# Notebook: a minibinder against an Lsr2 family protein

One aspartate stands out on this target. It sits in a strand and carries a negative charge, with a glutamate close by in the same strand, so the site has a distinctly acidic patch. The target is an Lsr2 family protein from Actinomycetes, a group of proteins known for binding DNA and silencing genes. The partner is a small designed protein of 94 residues.

Target sequence: MARKEIKTYIVTDDFTGEEIPEDEAVSINFSYGGQAFEIDLSKKNAAKLDDLIAPYIDKARRVRSSSPAPARRSSSASKKHDLDAVRTWARANGHTVSDRGRVAQTILDAYEKAN

Starting binder: SPSDFYRYNNRFGFLTYRPARARPPTPQTLRQMLNRTQRMIRRLGGRARFLQRRLRRLQRALRRARSPRQLRRIRRQIRRLRRRVRIYLYRLNQ

A model of the two together, with the target as the first chain:
Amino acid sequence: MARKEIKTYIVTDDFTGEEIPEDEAVSINFSYGGQAFEIDLSKKNAAKLDDLIAPYIDKARRVRSSSPAPARRSSSASKKHDLDAVRTWARANGHTVSDRGRVAQTILDAYEKAN
Amino acid sequence: SPSDFYRYNNRFGFLTYRPARARPPTPQTLRQMLNRTQRMIRRLGGRARFLQRRLRRLQRALRRARSPRQLRRIRRQIRRLRRRVRIYLYRLNQ
Repeated sequence: MARKEIKTYIVTDDFTGEEIPEDEAVSINFSYGGQAFEIDLSKKNAAKLDDLIAPYIDKARRVRSSSPAPARRSSSASKKHDLDAVRTWARANGHTVSDRGRVAQTILDAYEKAN
Repeated sequence: SPSDFYRYNNRFGFLTYRPARARPPTPQTLRQMLNRTQRMIRRLGGRARFLQRRLRRLQRALRRARSPRQLRRIRRQIRRLRRRVRIYLYRLNQ
């Protein structure tokens, strides 16, 4: 093809109804009250959401978990985030993982597929 | 960079930002589009009866729609209606 058509896909901002180019939008996943939600927002409106939350975070008392391995688990929201189980599985299956912090997405995907 | 955008914006941990993708229309999303368009038409008052009739026609078409092709067609028609409504709203504010 001597010339390539540039296609701009359009996303609707779910909060305002504004239609925006795909590269100016984000999807945001969150849970509230035990239910999962997904919302598409313009980057501008996503920033407004962030601005609404940030002052509360700034003033809140940090609750430091006394345990890197919590005594109990949330059954629905944290299943993918039992990182000690993921790390143990990963090491048993030949993957190199750090002792702390986030686990690589490739390893998380492999864990979920095998379990 | 795009990676830096998501790294920064995912710092809170309970909101997960992902790249958006265009989505096929669903009856729910089109119903929401029609509700928003109705509110826009209301701002024009009585000068917009033909737009209101067009919106009602689209509401009926949505209730009868059964296929993704029909939903995409209805979305295009809603977009055209919204553009017309925006032109009238702009002229009203001149």

The aspartate is the target's D40 and its neighbour is E38. In the starting design, the binder's R23 forms salt bridges with both. Elsewhere, the binder's L15 sits among the target's I28, F30, L49 and I53, while the backbones of binder residues T16 and R18 pair with the target strand at N29 and S27. Every structure and every outcome below is computed by a prediction model; none has been tested in the laboratory.

Each variant is compared with the incumbent, the best design so far. An edit is carried forward only when its variant becomes the new incumbent.

## F to W at position 5, R to I at position 11

Both swaps fall in the binder's first helix. Under them, binding to the target is predicted to be worse, and the incumbent stays. F5 rests against the target's V26 and K43, and R11 forms a salt bridge with the target's D50. The model finds no reliable placement for W5 or I11, so there are no new contacts to read. Isoleucine carries no charge to offer D50, which may contribute, but the pair cannot be separated.

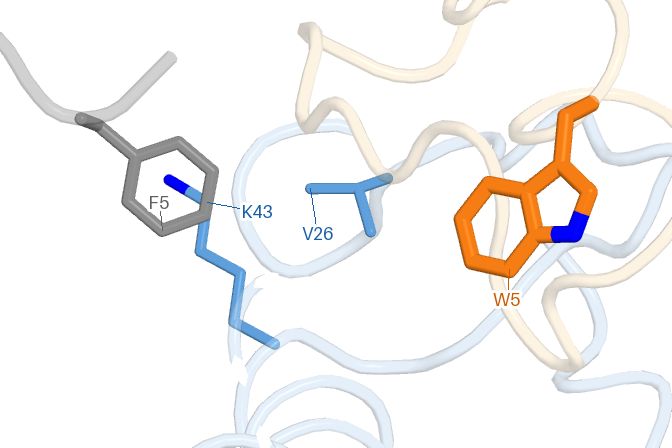
F5W, with the new side chain in orange, the old one in gray and the target's V26 and K43 in blue, the variant laid onto the earlier design's pose. Here and below, any dashes link polar atoms that lie close in one sampled model; the text counts only contacts that most of the models share.

## A to P at position 22

This swap lies in the loop after the binder's first strand. Against the target, the variant is predicted to perform better than the incumbent, and P22 is carried forward. A22 holds the target's E22 through a backbone hydrogen bond. P22 no longer shows that bond and instead rests against the target's Y9, while the neighbouring R23 adds contact with E38. Proline's larger nonpolar surface probably suits the tyrosine ring better than alanine's single methyl.

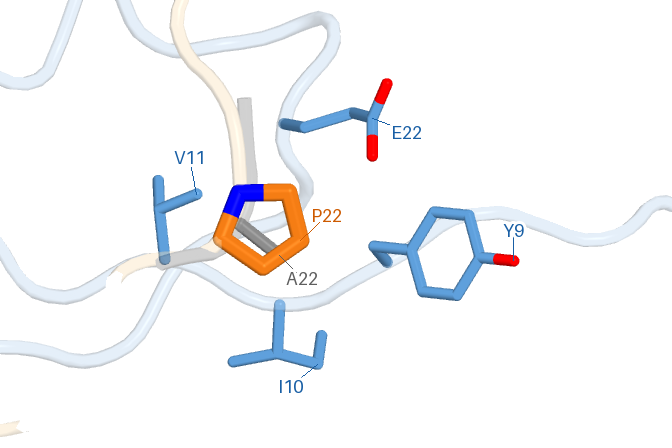
A22P beside the target's Y9, I10, V11 and E22.

## F to W at position 5, P to F at position 22

Should this pair be adopted, the target is expected to be held more weakly. The incumbent keeps F5 and P22. F5 lies on V26 and K43 of the target, and P22 on Y9. Neither replacement settles into a trustworthy position. Both bring larger aromatic rings, and crowding is a possible reason. W5 has now appeared in two weaker variants, each time with a second swap, so its own effect remains unknown.

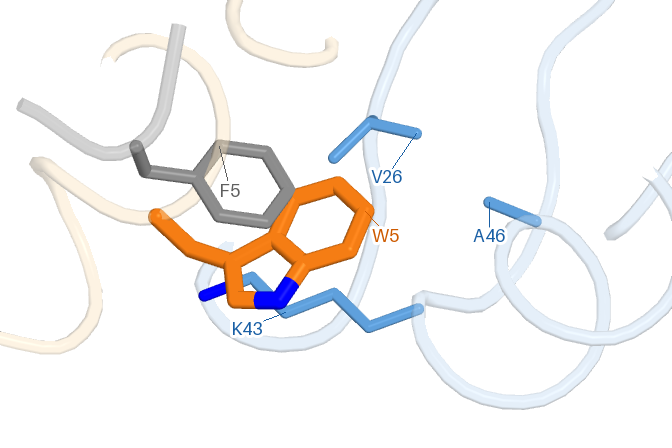
F5W near the target's V26, K43 and A46.

## F to N at position 12, F to Y at position 14

Both positions are in the loop between the first helix and first strand. Predicted affinity after the two swaps stands far above that of the incumbent, and both are carried forward. Position 12 has no lasting contact with the target before or after. F14 touches I53; Y14 keeps that contact, adds I57 and gains a hydrogen bond to D50. Nearby, L15 now reaches D50, and the Y17 side chain exchanges a hydrogen bond with D50 for one to the backbone of A46. R23 loses its packing against E38. Tyrosine's mix of ring and hydroxyl plausibly suits a place where nonpolar residues flank an acid, though N12 arrives with it and may share the credit.

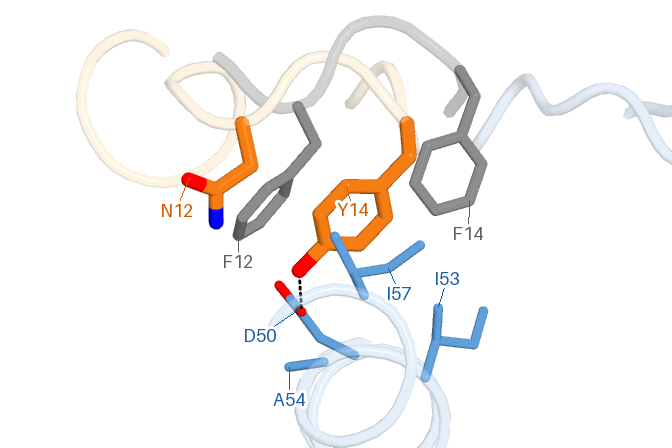
F14Y and F12N near the target's D50, I53, A54 and I57.

## Y to A at position 17

Y17 sits in the binder's first strand. The sequence containing A17 is computed to bind the target far more loosely, and the incumbent keeps its tyrosine. Y17 covers V26, I28 and A46, and its side chain hydrogen-bonds to the backbone of A46. A17 retains only V26. Contacts elsewhere go too: F5 loses K43, and Y14 loses D50 and I53. Alanine is probably too small to fill the space the ring leaves.

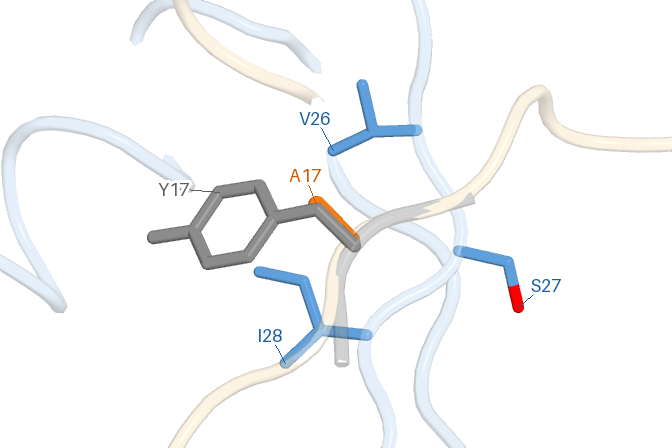
Y17A near the target's V26, S27 and I28, the old binder laid onto the new pose.

## P to L at position 25

After this loop swap, the binder is predicted to show a large loss in affinity relative to the incumbent, which stays. P25 has no lasting contact with the target. L25 gains several: its backbone pairs with that of T8, and its side chain lies on T8 and I10. The whole pose shifts, however. Y8 picks up K43 and P22 picks up V11 and E22, while F5 gives up K43 and Y14 gives up D50 and I53. Leucine lacks proline's rigidity, so a looser loop may be part of the cause.

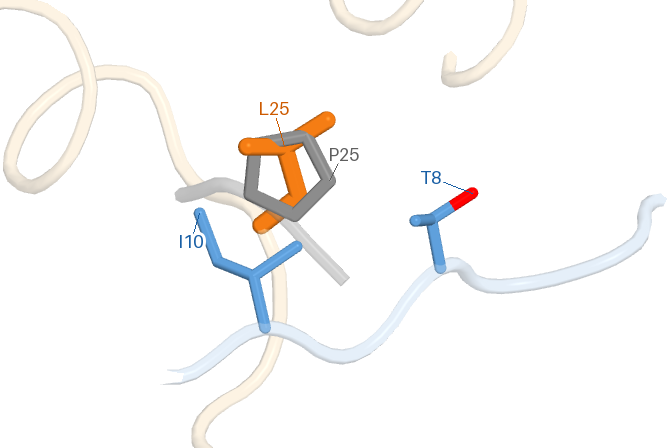
P25L beside the target's T8 and I10, the old binder laid onto the new pose.

## R to H at position 21, M to Q at position 33

One swap is in the loop after the first strand, the other in the second helix. Under the pair, binding to the target is predicted to be far worse; neither is kept. R21 makes only light contact with V11, E22 and D40, whereas M33 lies firmly over T12, G17 and E19. Neither H21 nor Q33 gets a dependable placement. Glutamine is more polar than methionine and may cover that surface less well, but with both swaps made together the blame cannot be divided.

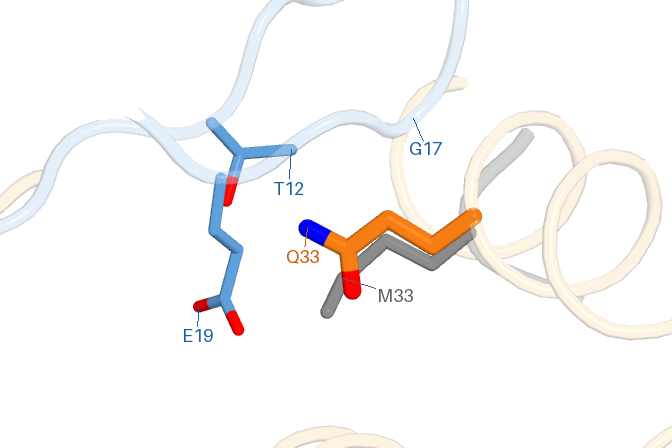
M33Q near the target's T12, G17 and E19, the variant laid onto the earlier design's pose.

## Y to N at position 14, P to G at position 22

Against the target, this variant is predicted to perform far worse than the incumbent, which keeps Y14 and P22. Y14 reaches D50, I53 and I57, and P22 rests on Y9. The replacements have no placement worth interpreting. Both are smaller and offer little nonpolar surface, a likely handicap at either site. Which one matters more is unresolved.

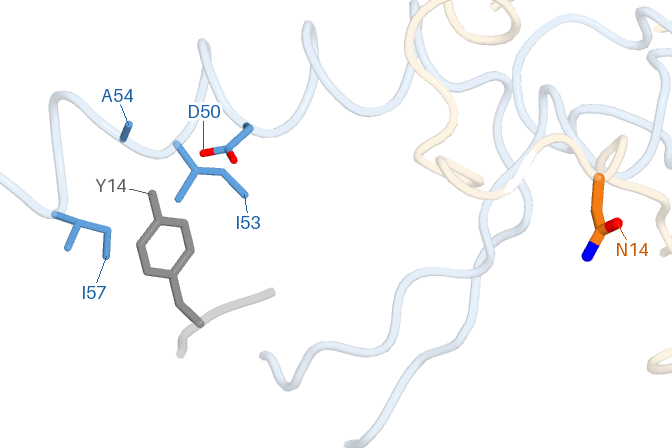
Y14N near the target's D50, I53, A54 and I57, the variant laid onto the earlier design's pose.

## T to S at position 16, Q to R at position 32

Should these swaps in the first strand and second helix be adopted, the target is expected to be held far more weakly. The incumbent stays. S16 preserves the backbone pairing with N29 and even adds packing there. Q32 rests on the target's F15; R32 leaves it and hydrogen-bonds to the backbone of D14. Y14 also gains contact with D50. These contacts do not explain so large a predicted loss.

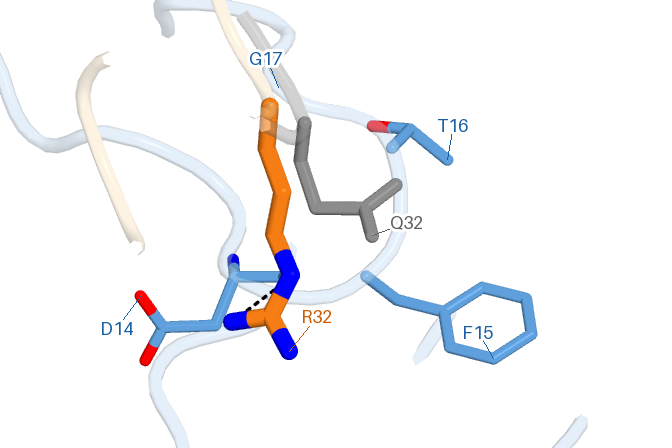
Q32R near the target's D14, F15, T16 and G17.

## R to H at position 36, R to N at position 82

The swaps sit in the second and fourth helices. Predicted affinity after them stands above that of the incumbent, and both are carried forward. H36 covers G17 and E18 just as R36 does. The R82 side chain hydrogen-bonds to the backbone of G17, and N82 makes no lasting contact. Around them, Y17 gains a hydrogen bond to D50, and the R39 side chain gains one to the backbone of T16. T29 loses its hydrogen bond to D14, and M33 loses G17. With contacts both won and lost, the reason for the gain stays unclear, as does each swap's share.

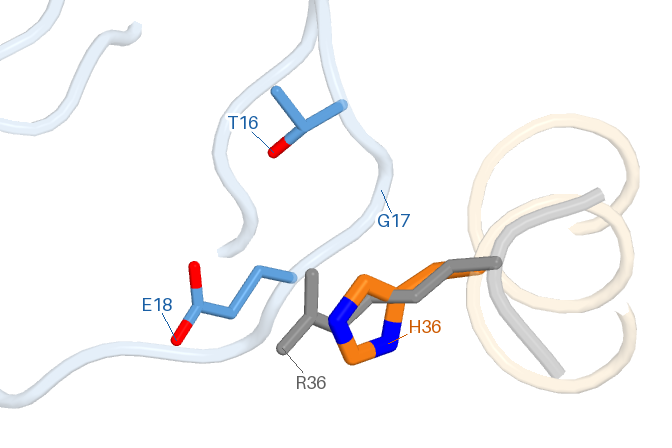
R36H near the target's T16, G17 and E18.

## R to F at position 23

This is the loop arginine that meets the acidic pair. The sequence containing F23 is computed to bind the target far more loosely, and R23 stays. R23 forms salt bridges with E38 and D40, hydrogen-bonds to S27 and lies along D40. F23 has no reliable placement. A phenylalanine cannot answer two negative charges, which is the likeliest reason, and here no second swap clouds the reading.

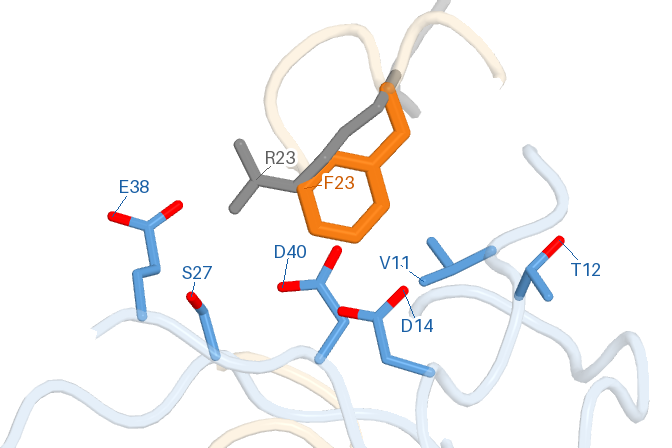
R23F near the target's V11, T12, D14, S27, E38 and D40, the variant laid onto the earlier design's pose.

## L to F at position 15, M to W at position 33

After these swaps, the binder is predicted to show a large loss in affinity relative to the incumbent, which is retained. F15 touches the same target residues as L15: I28, F30, L49, D50 and I53. W33 keeps E19 and adds G17 and E18, but gives up T12. Y14 gains A54 and P22 gains V11, while R23 loses its packing on D40, T29 loses T12, and R39 loses its bond to the backbone of T16. The bulkier rings may disturb their neighbours, though either could be responsible.

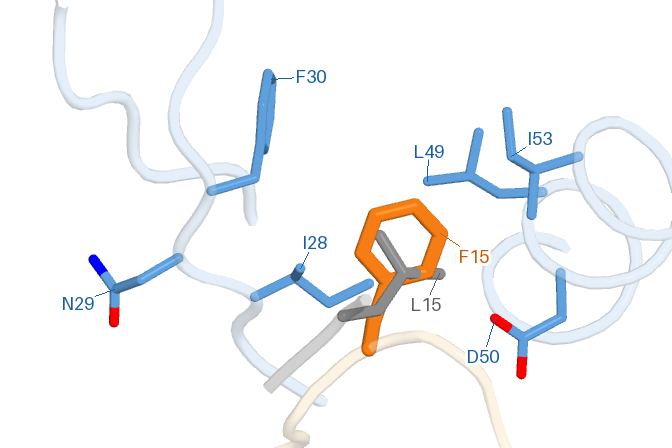
L15F among the target's I28, N29, F30, L49, D50 and I53.

## R to L at position 21, Q to F at position 32

Under this pair, binding to the target is predicted to be far worse, so the incumbent keeps both polar residues. R21 only grazes V11, E22 and D40, and Q32 only grazes D14, F15, T16 and G17. L21 and F32 hold nothing lasting. Losing a positive charge near E22 and D40 may hurt, even where contact is light, but F32 could equally be at fault.

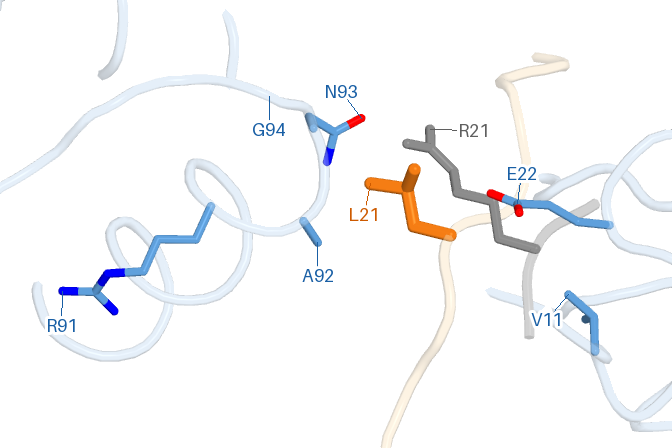
R21L near the target's V11, E22, R91, A92, N93 and G94.

## T to K at position 29

Against the target, this second-helix variant is predicted to perform far worse than the incumbent, and T29 stays. The binder's T29 rests on T12. K29 turns to D14 instead, lying against it and forming a salt bridge, as opposite charges should. Meanwhile the binder's R18 loses its hydrogen bond to the target's N29. The lost contacts may outweigh the new bridge, but they look modest beside the size of the predicted drop.

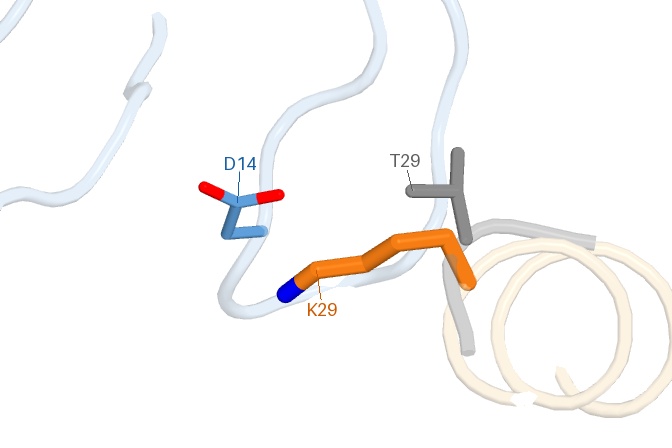
T29K beside the target's D14, the old binder laid onto the new pose.

## L to Q at position 15, R to T at position 18

Should this pair be adopted, the target is expected to be held far more weakly; the incumbent keeps L15 and R18. L15 is surrounded by I28, F30, L49, D50 and I53, while Q15 only skims I28 and N29. T18 keeps the backbone pairing with S27 but not the hydrogen bond to N29. The pose shifts, and Y14 loses I57 as Y17 loses A46. A polar glutamine is probably a poor match for a largely nonpolar pocket, though T18 may add to the harm.

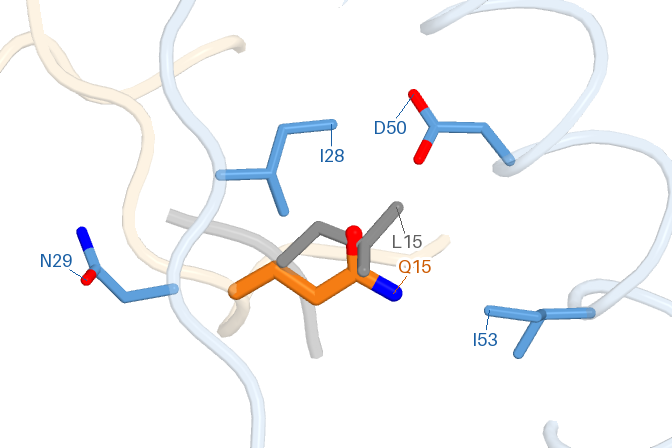
L15Q near the target's I28, N29, D50 and I53, the old binder laid onto the new pose.

## R to D at position 18, A to M at position 20

Predicted affinity after this pair stands far below that of the incumbent, which is unchanged. R18 pairs with S27 through its backbone and hydrogen-bonds to N29. A20 fits against V11, A25 and V26. Neither D18 nor M20 is placed reliably. Methionine is much larger than alanine and may crowd that contact, but the charge reversal at position 18 is an equally open suspect.

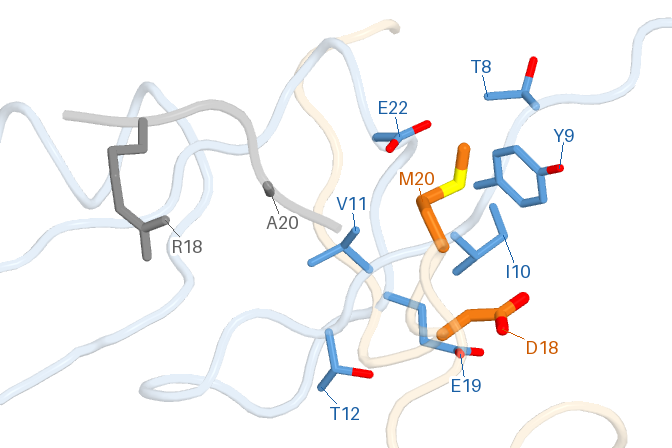
A20M and R18D near the target's T8, Y9, I10, V11, T12, E19 and E22, the variant laid onto the earlier design's pose.

## Y to F at position 14

The sequence containing F14 is computed to bind the target more loosely, and Y14 remains. This swap removes only a hydroxyl. In the current incumbent Y14 rests on I57; F14 moves to I53, and L15 loses D50. The missing polar group may matter near D50, yet the incumbent shows no hydrogen bond there at this stage, so that explanation is tentative.

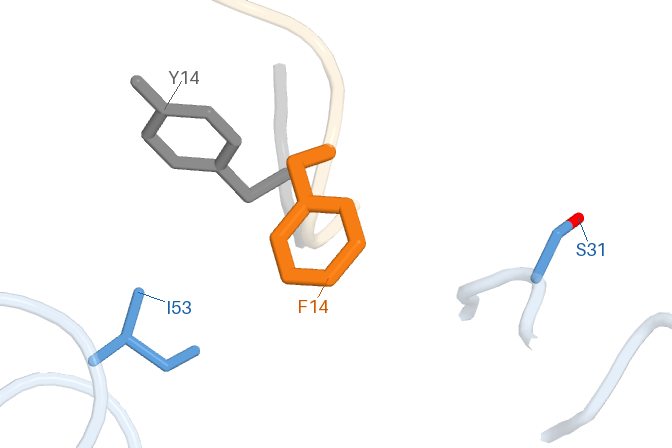
Y14F near the target's S31 and I53, the old binder laid onto the new pose.

## Y to R at position 6, H to L at position 36

After these swaps in the first and second helices, the binder is predicted to show a loss in affinity relative to the incumbent, which stays. Y6 lightly brushes A25 and V26; R6 has no lasting contact. H36 covers G17 and E18, but L36 keeps only E18. M33 gains G17, while Y17 loses A46 and D50, and R39 loses the backbone of T16. An arginine's charge finds no partner in A25 or V26, one possible factor among several.

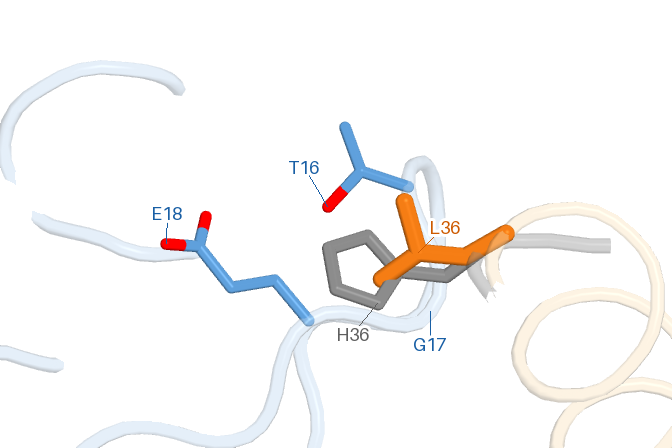
H36L near the target's T16, G17 and E18.

## R to F at position 23, H to D at position 36

Under this pair, binding to the target is predicted to be far worse, and R23 and H36 both stay. R23 is the residue bonded to S27, E38 and D40, and H36 the one covering G17 and E18. Neither replacement has a dependable placement. F23 is already strongly unfavorable alone, most likely for want of a positive charge, so the effect of D36 cannot be read.

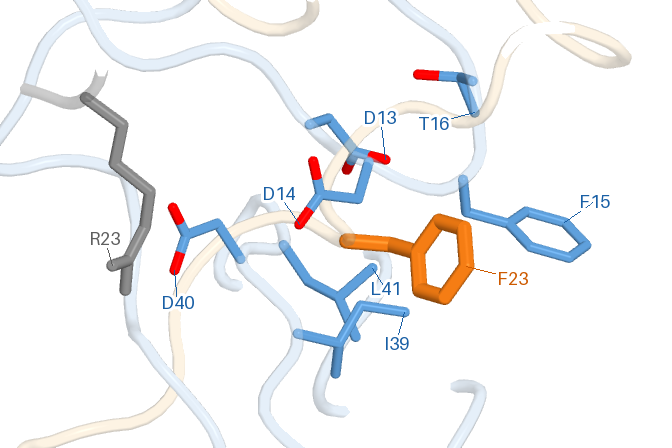
R23F near the target's D13, D14, F15, T16, I39, D40 and L41, the variant laid onto the earlier design's pose.

## The final incumbent

The best design carries P22, N12, Y14, H36 and N82, and its predicted binding is far better than that of the start.

Final binder: SPSDFYRYNNRNGYLTYRPARPRPPTPQTLRQMLNHTQRMIRRLGGRARFLQRRLRRLQRALRRARSPRQLRRIRRQIRRLNRRVRIYLYRLNQ

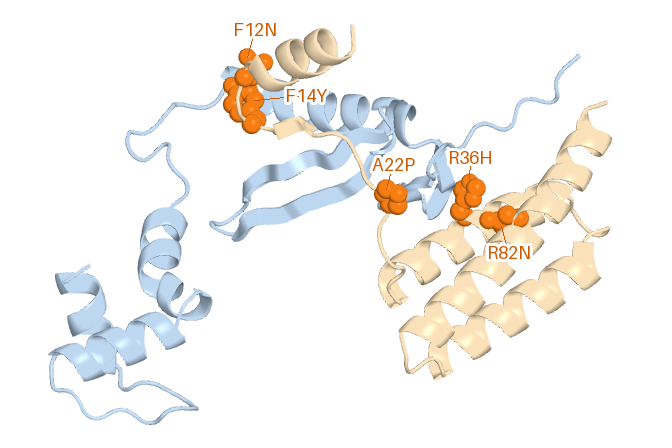
The whole final complex, with the target in pale blue, the binder in pale orange and the side chains that differ from the start as orange spheres.

## What this target wants from a binder

The predictions favor a positive charge facing E38 and D40. R23 supplies it, and the phenylalanine swap is strongly unfavorable even alone. They also favor a large aromatic residue at position 17, where tyrosine covers V26, I28 and A46 and alanine falls far short.

At position 14, tyrosine is preferred to phenylalanine near D50, I53 and I57. Asparagine also fares badly there, though only alongside another change. Position 15 appears to want a leucine among I28, F30, L49 and I53; glutamine and phenylalanine both appear in much weaker variants, but never alone. Proline at position 22 is favored over alanine against Y9, while phenylalanine and glycine there come only in weaker pairs.

The second helix calls for restraint. Threonine at position 29 is preferred to lysine, despite the salt bridge lysine forms with D14. M33 is best kept over T12 and E19, and histidine is a reasonable choice at position 36 over G17 and E18, though paired swaps leave both preferences uncertain. Keeping the strand pairing with S27 and N29 also seems sensible, but it does not guarantee a good result: the variant with S16 retains its pairing and still fares far worse.

What to avoid, then, is removing the charge at position 23, shrinking the ring at position 17, or replacing the proline at position 25, where leucine gains contacts and still loses heavily. The predictions suggest that a new contact is worth having only if the rest of the interface stays in place.